# Side-chain swaps in a nanobody against a bacterial LSM domain-containing protein

The target is a bacterial LSM domain-containing protein.

Target sequence: MPSSQEIAAMIPRLGRGARINLKLVDGGEVLGTLYGLFDDQVFFEEEEIGPIDLDRIEDLLVRVHSEQPGDPAA

Starting nanobody, numbered sequentially along the chain: QVQLQESGGGLVQPGGSLRLSCAASGSTSRIRTEGWYRQAPGKQRELVAAIASTGSTLYADSVKGRFTISRDNAKNTVYLQMNSLKPEDTAVYYCTAVLYGSSPYYWGQGTQVTVSS

Structure prediction before any mutation:
């Protein structure tokens, strides 16, 4: 399980627009389009997804479209 | 358990200024982040600015240098000072708040800002 510091370091490298899945400490999950990190909260492009406190995030998974044939990176 | 009331919208000429206010009531001590979103006709709602309880601020690139968000904690009121307004700033502006932890979004009713000659 990455630490909150490791998750925070990932956000700038992924950049705005990355498709991510956040696994929360309470067992919940949030799938959305990354806007960025602000004041230890992860913001999403989707207006219906509220900012998620960094300390509530257990894991962050990056989603890659299976229909992206020119990019073999996983 | 937070209610938000916007005010200060209106009609202004290009290059003009306007100050929006958002008064919060209810469980205001639990607010972590307040912000402003806007929705122009035919567009998706977009983040304009945010201010954390720590005082840190965030701005959309399209408004940096022109808009300033601030908070008066004694009045539980957040302000958006909008300078050098452009026709592209025409939108309904919504105040929003998020509480500490996982909380629902709280939204105001919106206030219309129209920038036109």
């Amino acid at each position: 399980m990455p630490s909150s510091q490791e998750i925070a370091a990932m956000i700038p490298r992924l950049g705005r627009g990355a498709r991510i899945n956040l696994k929360l400490v309470d067992g919940g999950e949030v799938l959305g389009t990354l806007y960025g990190l602000f004041d230890d909260q992860v913001f999403f492009e989707e207006e219906e997804i509220g900012p998620i406190d960094l300390d509530r995030i257990e894991d962050l998974l990056v989603r890659v479209h299976s229909e992206q044939p020119g990019d073999p990176a996983a | 358990q937070v209610q938000l009331q916007e005010s200060g919208g209106g009609l202004v000429q290009p290059g003009g200024s306007l100050r929006l206010s958002c008064a919060a009531s209810g469980s205001t001590s639990r607010i972590r982040t307040e912000g402003w979103y806007r929705q122009a006709p035919g567009k998706q709602r977009e983040l304009v600015a945010a201010i954390a309880s720590t005082g840190s601020t965030l701005y959309a690139d399209s408004v940096k240098g022109r808009f300033t968000i601030s908070r008066d904690n004694a009045k539980n009121t957040v302000y958006l000072q909008m300078n050098s307004l452009k026709p592209e700033d025409t939108a309904v502006y919504y105040c929003t708040a998020v509480l500490y932890g996982s909380s629902p979004y709280y939204w105001g009713q919106g206030t219309q800002v129209t920038v036109s000659s």

All structures here are computed, and the effect of each swap is read from how a model rates the predicted interface, so nothing has been measured.

Round 1. The nanobody takes two swaps, Thr33 to Tyr in CDR1 and Ala50 to Trp in CDR2, and predicted binding is greatly reduced. In the starting design, Thr33 hydrogen bonds to the target's Gln41 and Ala50 rests against the target's Phe38. With both swaps in place, the model cannot settle on a binding arrangement. Two small side chains have become bulky aromatics, so crowding is a reasonable guess, though the blame cannot be divided between them. The starting design remains the running best.

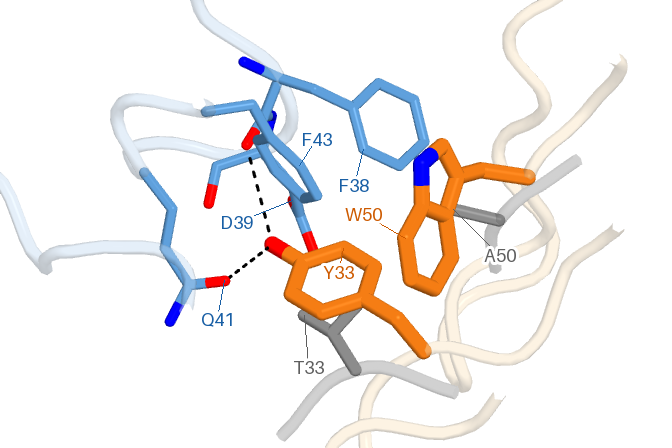
Thr33 to Tyr and Ala50 to Trp near the target's Phe38, Asp39, Gln41 and Phe43, with old side chains in gray, new ones in orange and target residues in blue. These views use one predicted model apiece and draw its polar contacts as dashes; some don't hold up in repeat predictions, and the text doesn't count them.

Round 2. Swapping Tyr105 to Trp in CDR3 improves predicted binding. The tyrosine lies against the target's Gly50 and Pro51, and the tryptophan keeps those contacts while also reaching the target's Phe43. Glycine leaves the backbone exposed and proline offers a nonpolar ring, a surface that suits a flat aromatic side chain, and the larger indole probably covers more of it. The nanobody's framework residue Trp107 also comes into contact with the target's Glu47. Trp105 is carried forward in the new running best.

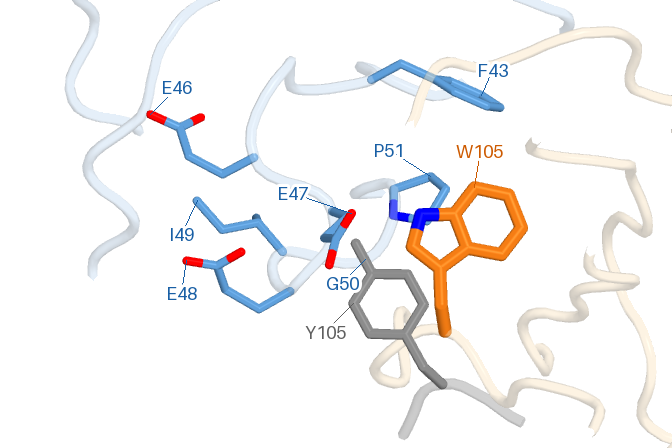
Tyr105 to Trp beside the target's Phe43 and its stretch from Glu46 to Pro51.

Round 3. Trp105 to Leu reduces predicted binding. Leucine still meets the target's Pro51 but loses Phe43 and Gly50. Being hydrophobic is apparently not enough here, since the smaller side chain cannot span the patch as the indole does. The running best keeps Trp105.

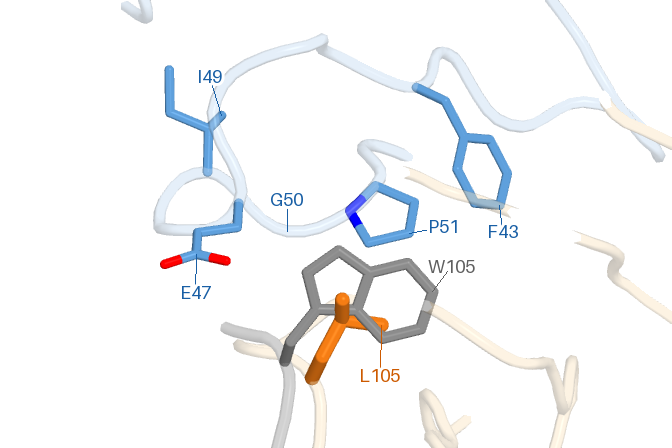
Trp105 to Leu, shown with the target's Phe43, Gly50 and Pro51.

Round 4. With Arg32 to Lys in CDR1 and Trp105 to Tyr, predicted binding falls sharply. In the running best, Arg32 forms salt bridges with the target's Asp39 and Asp53, hydrogen bonds to the backbone of Asp39 and leans on Gln41. The variant has no reliable placement on the target. It differs from the starting design only by the lysine, and that design does give a defined interface, so suspicion falls on position 32. Lysine keeps the charge, but its single amino group probably cannot link several partners as arginine's broad guanidinium group does. Neither swap is kept.

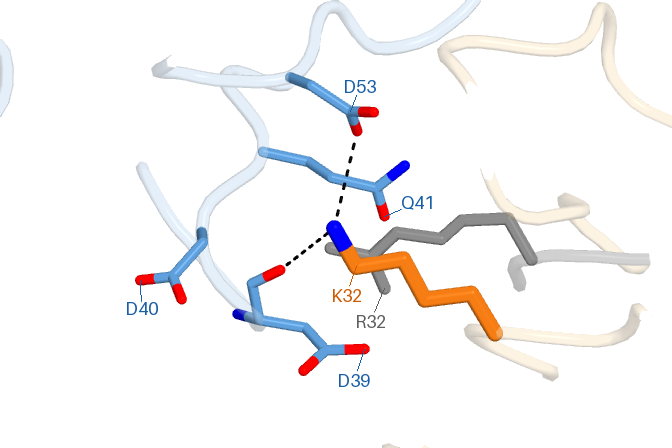
Arg32 to Lys among the target's Asp39, Asp40, Gln41 and Asp53.

Round 5. Two CDR3 swaps, Tyr100 to Arg and Ser102 to Glu, together improve predicted binding. Position 100 has no consistent contact with the target before or after. Ser102 grazes the target's Pro51, Ile52, Asp53 and Arg56, while Glu102 grazes only Pro51 and Arg56. Elsewhere, the nanobody's Tyr37 gains contact with the target's Glu47, and its Ala50 shifts from the target's Phe38 to Phe43. A glutamate near the target's Arg56 could be electrostatically helpful, but no salt bridge appears, and the contacts do not clearly explain the gain. Both swaps enter the running best, with neither credited alone.

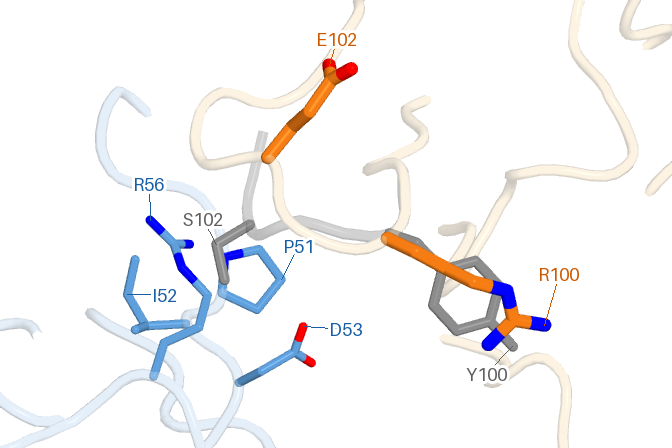
Ser102 to Glu and Tyr100 to Arg, with the target's Pro51, Ile52, Asp53 and Arg56.

Round 6. Predicted binding is strongly reduced by Arg32 to Phe. The model no longer finds a dependable way to dock the nanobody. Phenylalanine has neither a charge nor a side-chain hydrogen bond donor, so it cannot replace the arginine's bonds to the target's Asp39 and Asp53. This swap is made alone, which gives direct support to the idea that Arg32 anchors the interface. The arginine stays.

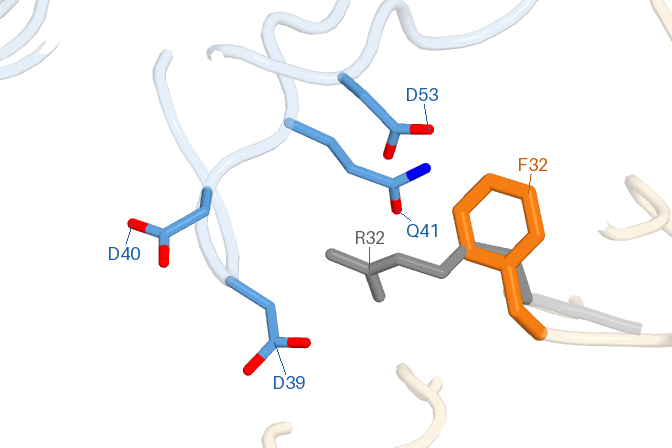
Arg32 to Phe, with the variant laid onto the earlier design's pose beside the target's Asp39, Gln41 and Asp53.

Round 7. Ser103 to Asp, in CDR3, brings a large drop in predicted binding. Ser103 hydrogen bonds to the target's Arg56, which lies in a helix, and the variant's position on the target is uncertain. An aspartate might look like a natural partner for arginine, but a salt bridge needs suitable geometry as well as opposite charges. Perhaps the carboxylate does not fit where the hydroxyl does, or is repelled by the nanobody's adjacent Glu102 or the target's nearby Asp26. The running best retains Ser103.

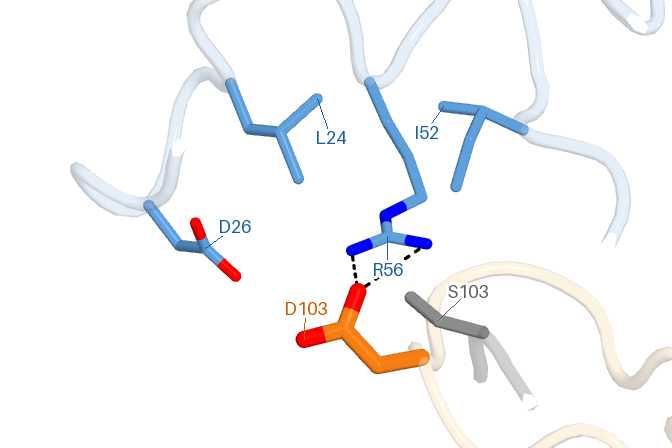
Ser103 to Asp near the target's Leu24, Asp26, Ile52 and Arg56.

Round 8. Arg32 to Tyr is paired with Pro104 to His in CDR3, and predicted binding is much reduced. Tyr32 still touches the target's Gln41, but the salt bridges to Asp39 and Asp53 and the bond to the Asp39 backbone are gone. His104, like the proline, only brushes the target's Gly50. The nanobody's Ser103 gains a backbone-to-backbone hydrogen bond with that glycine, while its Tyr37, Ala50 and Ser56 lose their respective links to the target's Glu47, Phe43 and Asp39. Given round 6, losing the arginine is the likely main cause, although the histidine's effect is not isolated. Both swaps are discarded.

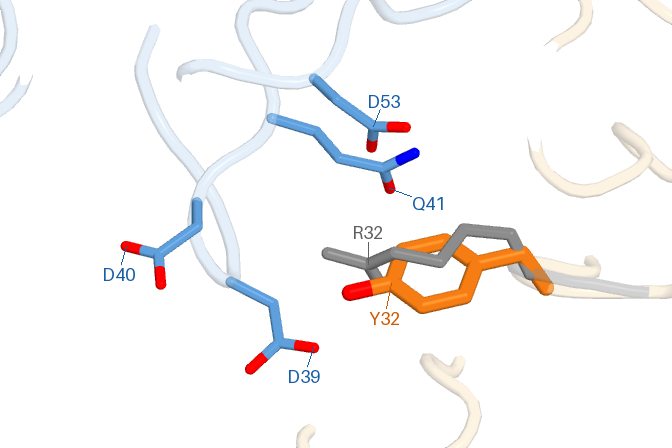
Arg32 to Tyr, shown with the target's Asp39, Asp40, Gln41 and Asp53.

Round 9. Changing Trp105 to Thr reduces predicted binding severely. The model gives no trustworthy complex, so there are no new contacts to read. Threonine is short, partly polar and branched close to the backbone, and it presumably leaves most of the target's Phe43, Gly50 and Pro51 patch uncovered. The running best is unaltered.

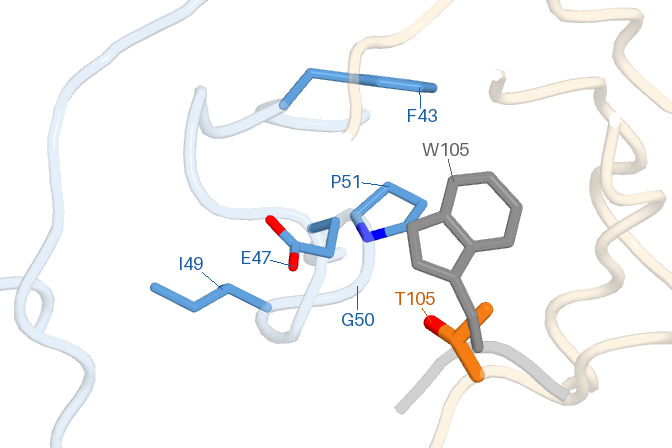
Trp105 to Thr, with the variant laid onto the earlier design's pose next to the target's Phe43, Gly50 and Pro51.

Round 10. After Thr33 to Ile, predicted binding is far lower. Isoleucine shares threonine's branching but is larger and lacks the hydroxyl, so its side chain cannot hydrogen bond to the target's Gln41. No well-defined complex emerges. The lost bond, the extra bulk or both could be responsible, and either would also fit the tyrosine tried in round 1. Thr33 is retained.

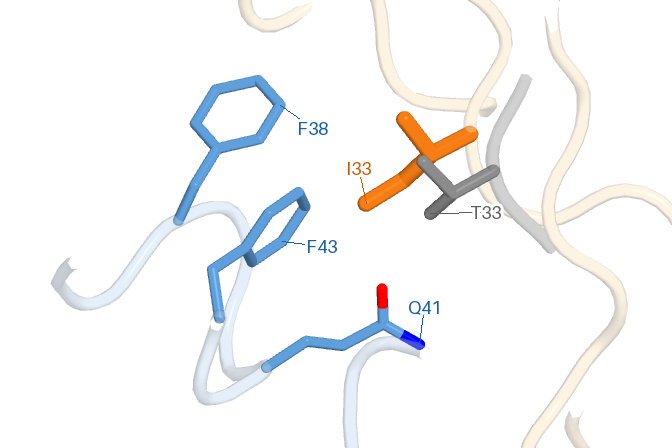
Thr33 to Ile beside the target's Phe38, Gln41 and Phe43.

Round 11. Thr33 to Ser together with Gly101 to Pro, in CDR3, cuts predicted binding heavily. The model again fails to place the nanobody with any certainty. Serine keeps a hydroxyl that could in principle reach the target's Gln41, but it lacks the methyl group that may help orient threonine. Gly101 makes only glancing contact with the target's Asp53 and Arg56, yet proline there restricts the backbone and could reshape the loop. Either swap might be at fault, so this round does not show whether serine alone is tolerated. Neither is carried forward.

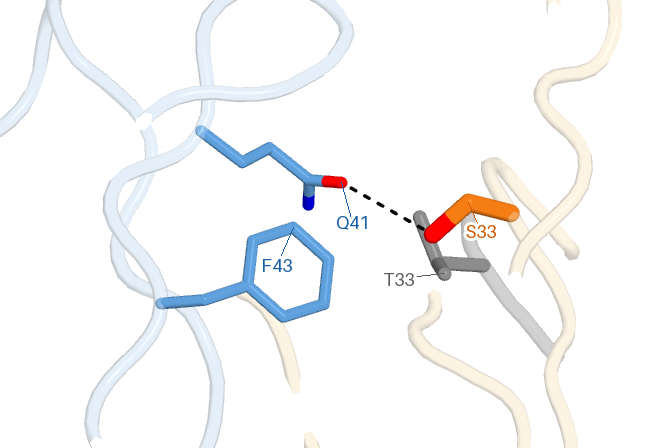
Thr33 to Ser with the target's Gln41 and Phe43.

Round 12. In CDR2, Ser56 to Val leaves predicted binding reduced. The serine sits against the target's Phe38 and hydrogen bonds to its Asp39. Valine touches both residues but cannot make the hydrogen bond. Placing a nonpolar group beside a carboxylate in place of a hydroxyl is probably a poor trade, even with an aromatic ring close by. The running best keeps its serine.

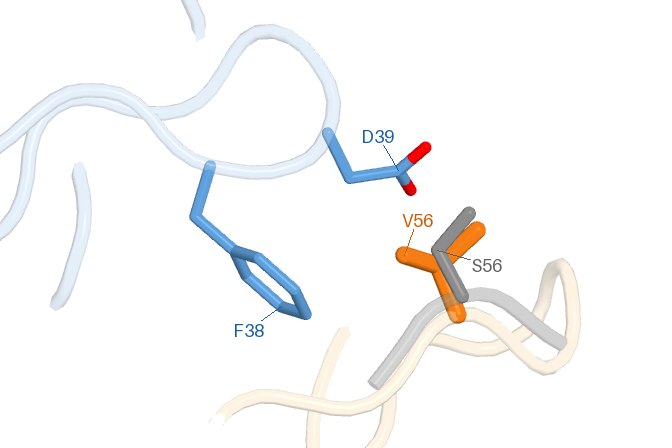
Ser56 to Val against the target's Phe38 and Asp39.

Round 13. Pro104 to Phe gives improved predicted binding. The new ring does little directly, skimming the target's Glu48 and Gly50 where the proline skims only Gly50. The clearer changes lie elsewhere. The backbones of the nanobody's Gly101 and Glu102 now hydrogen bond to the target's Arg56, and its framework Arg45 forms a salt bridge with the target's Glu47, although its Tyr37 loses contact with that glutamate. Removing proline's constraint may let CDR3 settle more closely around the target's arginine. Histidine does not bring these bonds in round 8, but that variant also lacks Arg32, so it is unclear whether phenylalanine itself is needed. Phe104 joins the running best.

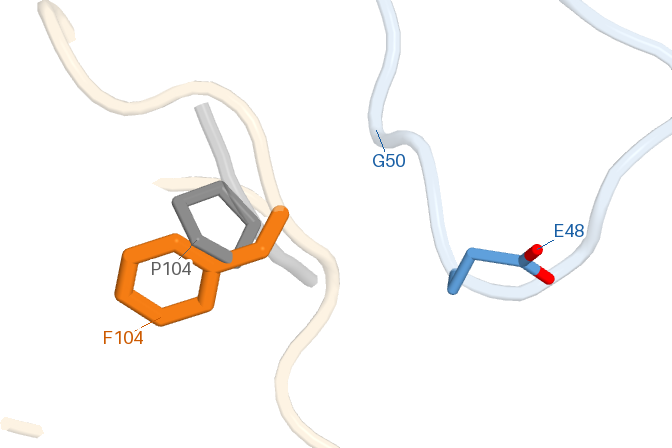
Pro104 to Phe near the target's Glu48 and Gly50.

Round 14. Trp105 to Ile lowers predicted binding by a wide margin. Isoleucine contacts the target's Gly50 but neither Phe43 nor Pro51. The damage also spreads, as the nanobody's Leu58 loses the target's Phe43 and its Glu102 loses the backbone bond to the target's Arg56. Isoleucine and threonine both branch at the beta carbon and both cost more than leucine, which hints that this shape is awkward here, though each is tested in a different background. The tryptophan stays.

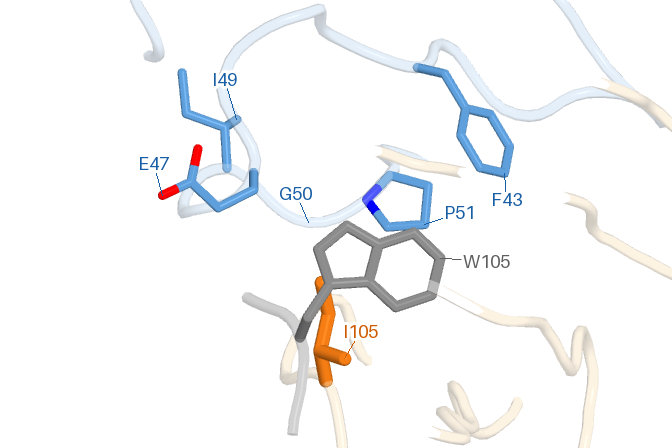
Trp105 to Ile, shown with the target's Phe43, Gly50 and Pro51.

Round 15. Predicted binding is reduced when Trp105 to Tyr is made on its own. Tyrosine keeps the target's Gly50 and Pro51 and adds Glu47 and Ile49, but it loses Phe43. Touching more residues evidently does not guarantee a better interface. The result agrees with round 2 and suggests that reaching the target's Phe43 while still covering Gly50 and Pro51 is what sets tryptophan apart. Trp105 remains in the running best.

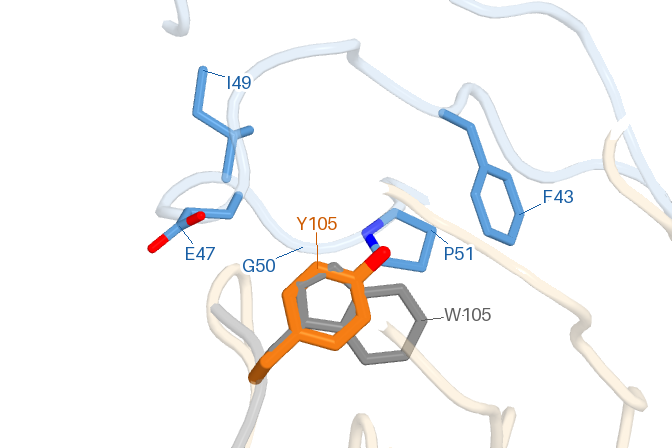
Trp105 to Tyr among the target's Phe43, Glu47, Ile49, Gly50 and Pro51.

Round 16. Arg32 to Pro causes a steep fall in predicted binding. The model cannot assign the variant a credible position. Proline has neither the reach nor the charge to engage the target's Asp39 and Asp53, and it may also distort CDR1. Like the other replacements at this position, it lacks the guanidinium group, which is the simplest shared explanation. The swap is dropped.

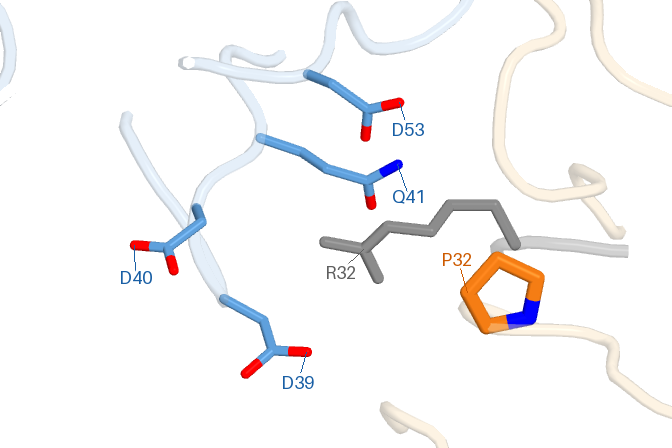
Arg32 to Pro near the target's Asp39, Asp40, Gln41 and Asp53.

Round 17. With Leu58 to Phe in CDR2, predicted binding is essentially unchanged. Leucine lies against the target's Phe38 and Phe43, while phenylalanine keeps Phe38 and exchanges Phe43 for Tyr35. One aromatic neighbor seems to substitute for another, suggesting that this hydrophobic position has some latitude in shape. With no clear gain, the running best keeps Leu58.

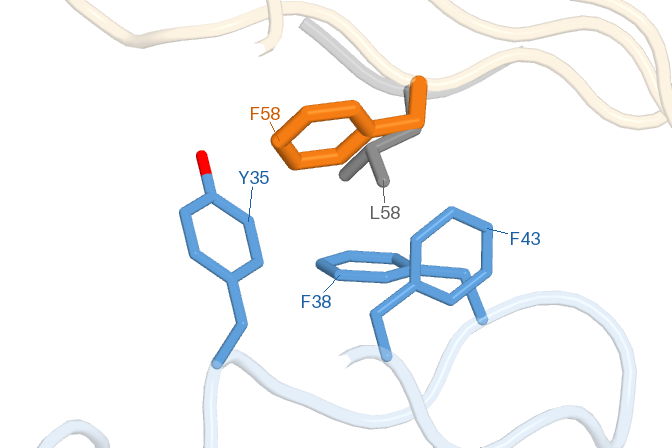
Leu58 to Phe beside the target's Tyr35, Phe38 and Phe43.

The best design overall is the one from round 13. It carries Tyr100 to Arg, Ser102 to Glu, Pro104 to Phe and Tyr105 to Trp, all in CDR3. Its predicted binding is greatly improved over the starting design, and the model is confident in its interface.

Final sequence: QVQLQESGGGLVQPGGSLRLSCAASGSTSRIRTEGWYRQAPGKQRELVAAIASTGSTLYADSVKGRFTISRDNAKNTVYLQMNSLKPEDTAVYYCTAVLRGESFWYWGQGTQVTVSS

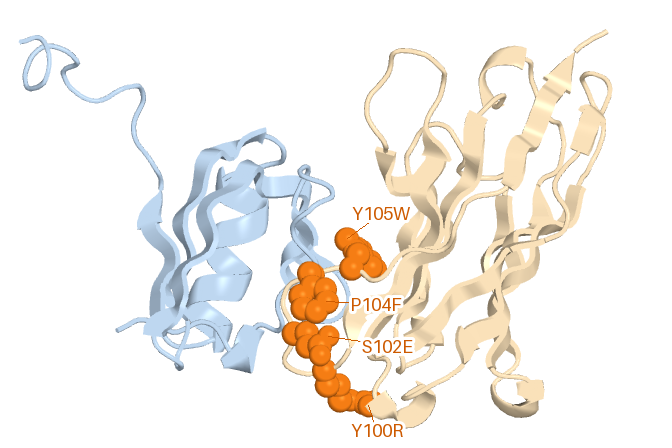
The whole final complex, with the target in pale blue, the nanobody in pale orange and the side chains that differ from the start as orange spheres.

Against this target, the predictions favor a precise set of polar partners around its Asp39, Gln41 and Asp53. The nanobody's position 32 calls for arginine to bridge the aspartates, and position 33 for threonine to hydrogen bond to the glutamine. Small hydroxyl side chains at the nanobody's positions 54 and 56 also bond to the target's Asp39, although only position 56 is tested.

The target's Phe43, Gly50 and Pro51 favor a broad aromatic side chain at the nanobody's position 105, with tryptophan the best of those tried. The nanobody's Leu47, Ala50, Ala52 and Leu58 provide nonpolar contact with the strand surface formed by the target's Tyr35, Phe38 and Phe43, and position 58 accepts either leucine or phenylalanine.

The target's Arg56 is best met, in these models, by the nanobody's Ser103 and the backbone of its residues 101 and 102. That arrangement appears with phenylalanine in place of proline at position 104, in a loop that also carries the jointly favored Arg100 and Glu102. The framework residues Arg45 and Trp107 engage the target's Glu47, but no swap tests them.

The predictions argue against replacing the nanobody's Arg32, probably even with lysine, and against larger nonpolar side chains in place of its Thr33 or Ser56. They also disfavor aspartate at position 103 and anything smaller than tryptophan at position 105, especially the beta-branched threonine and isoleucine.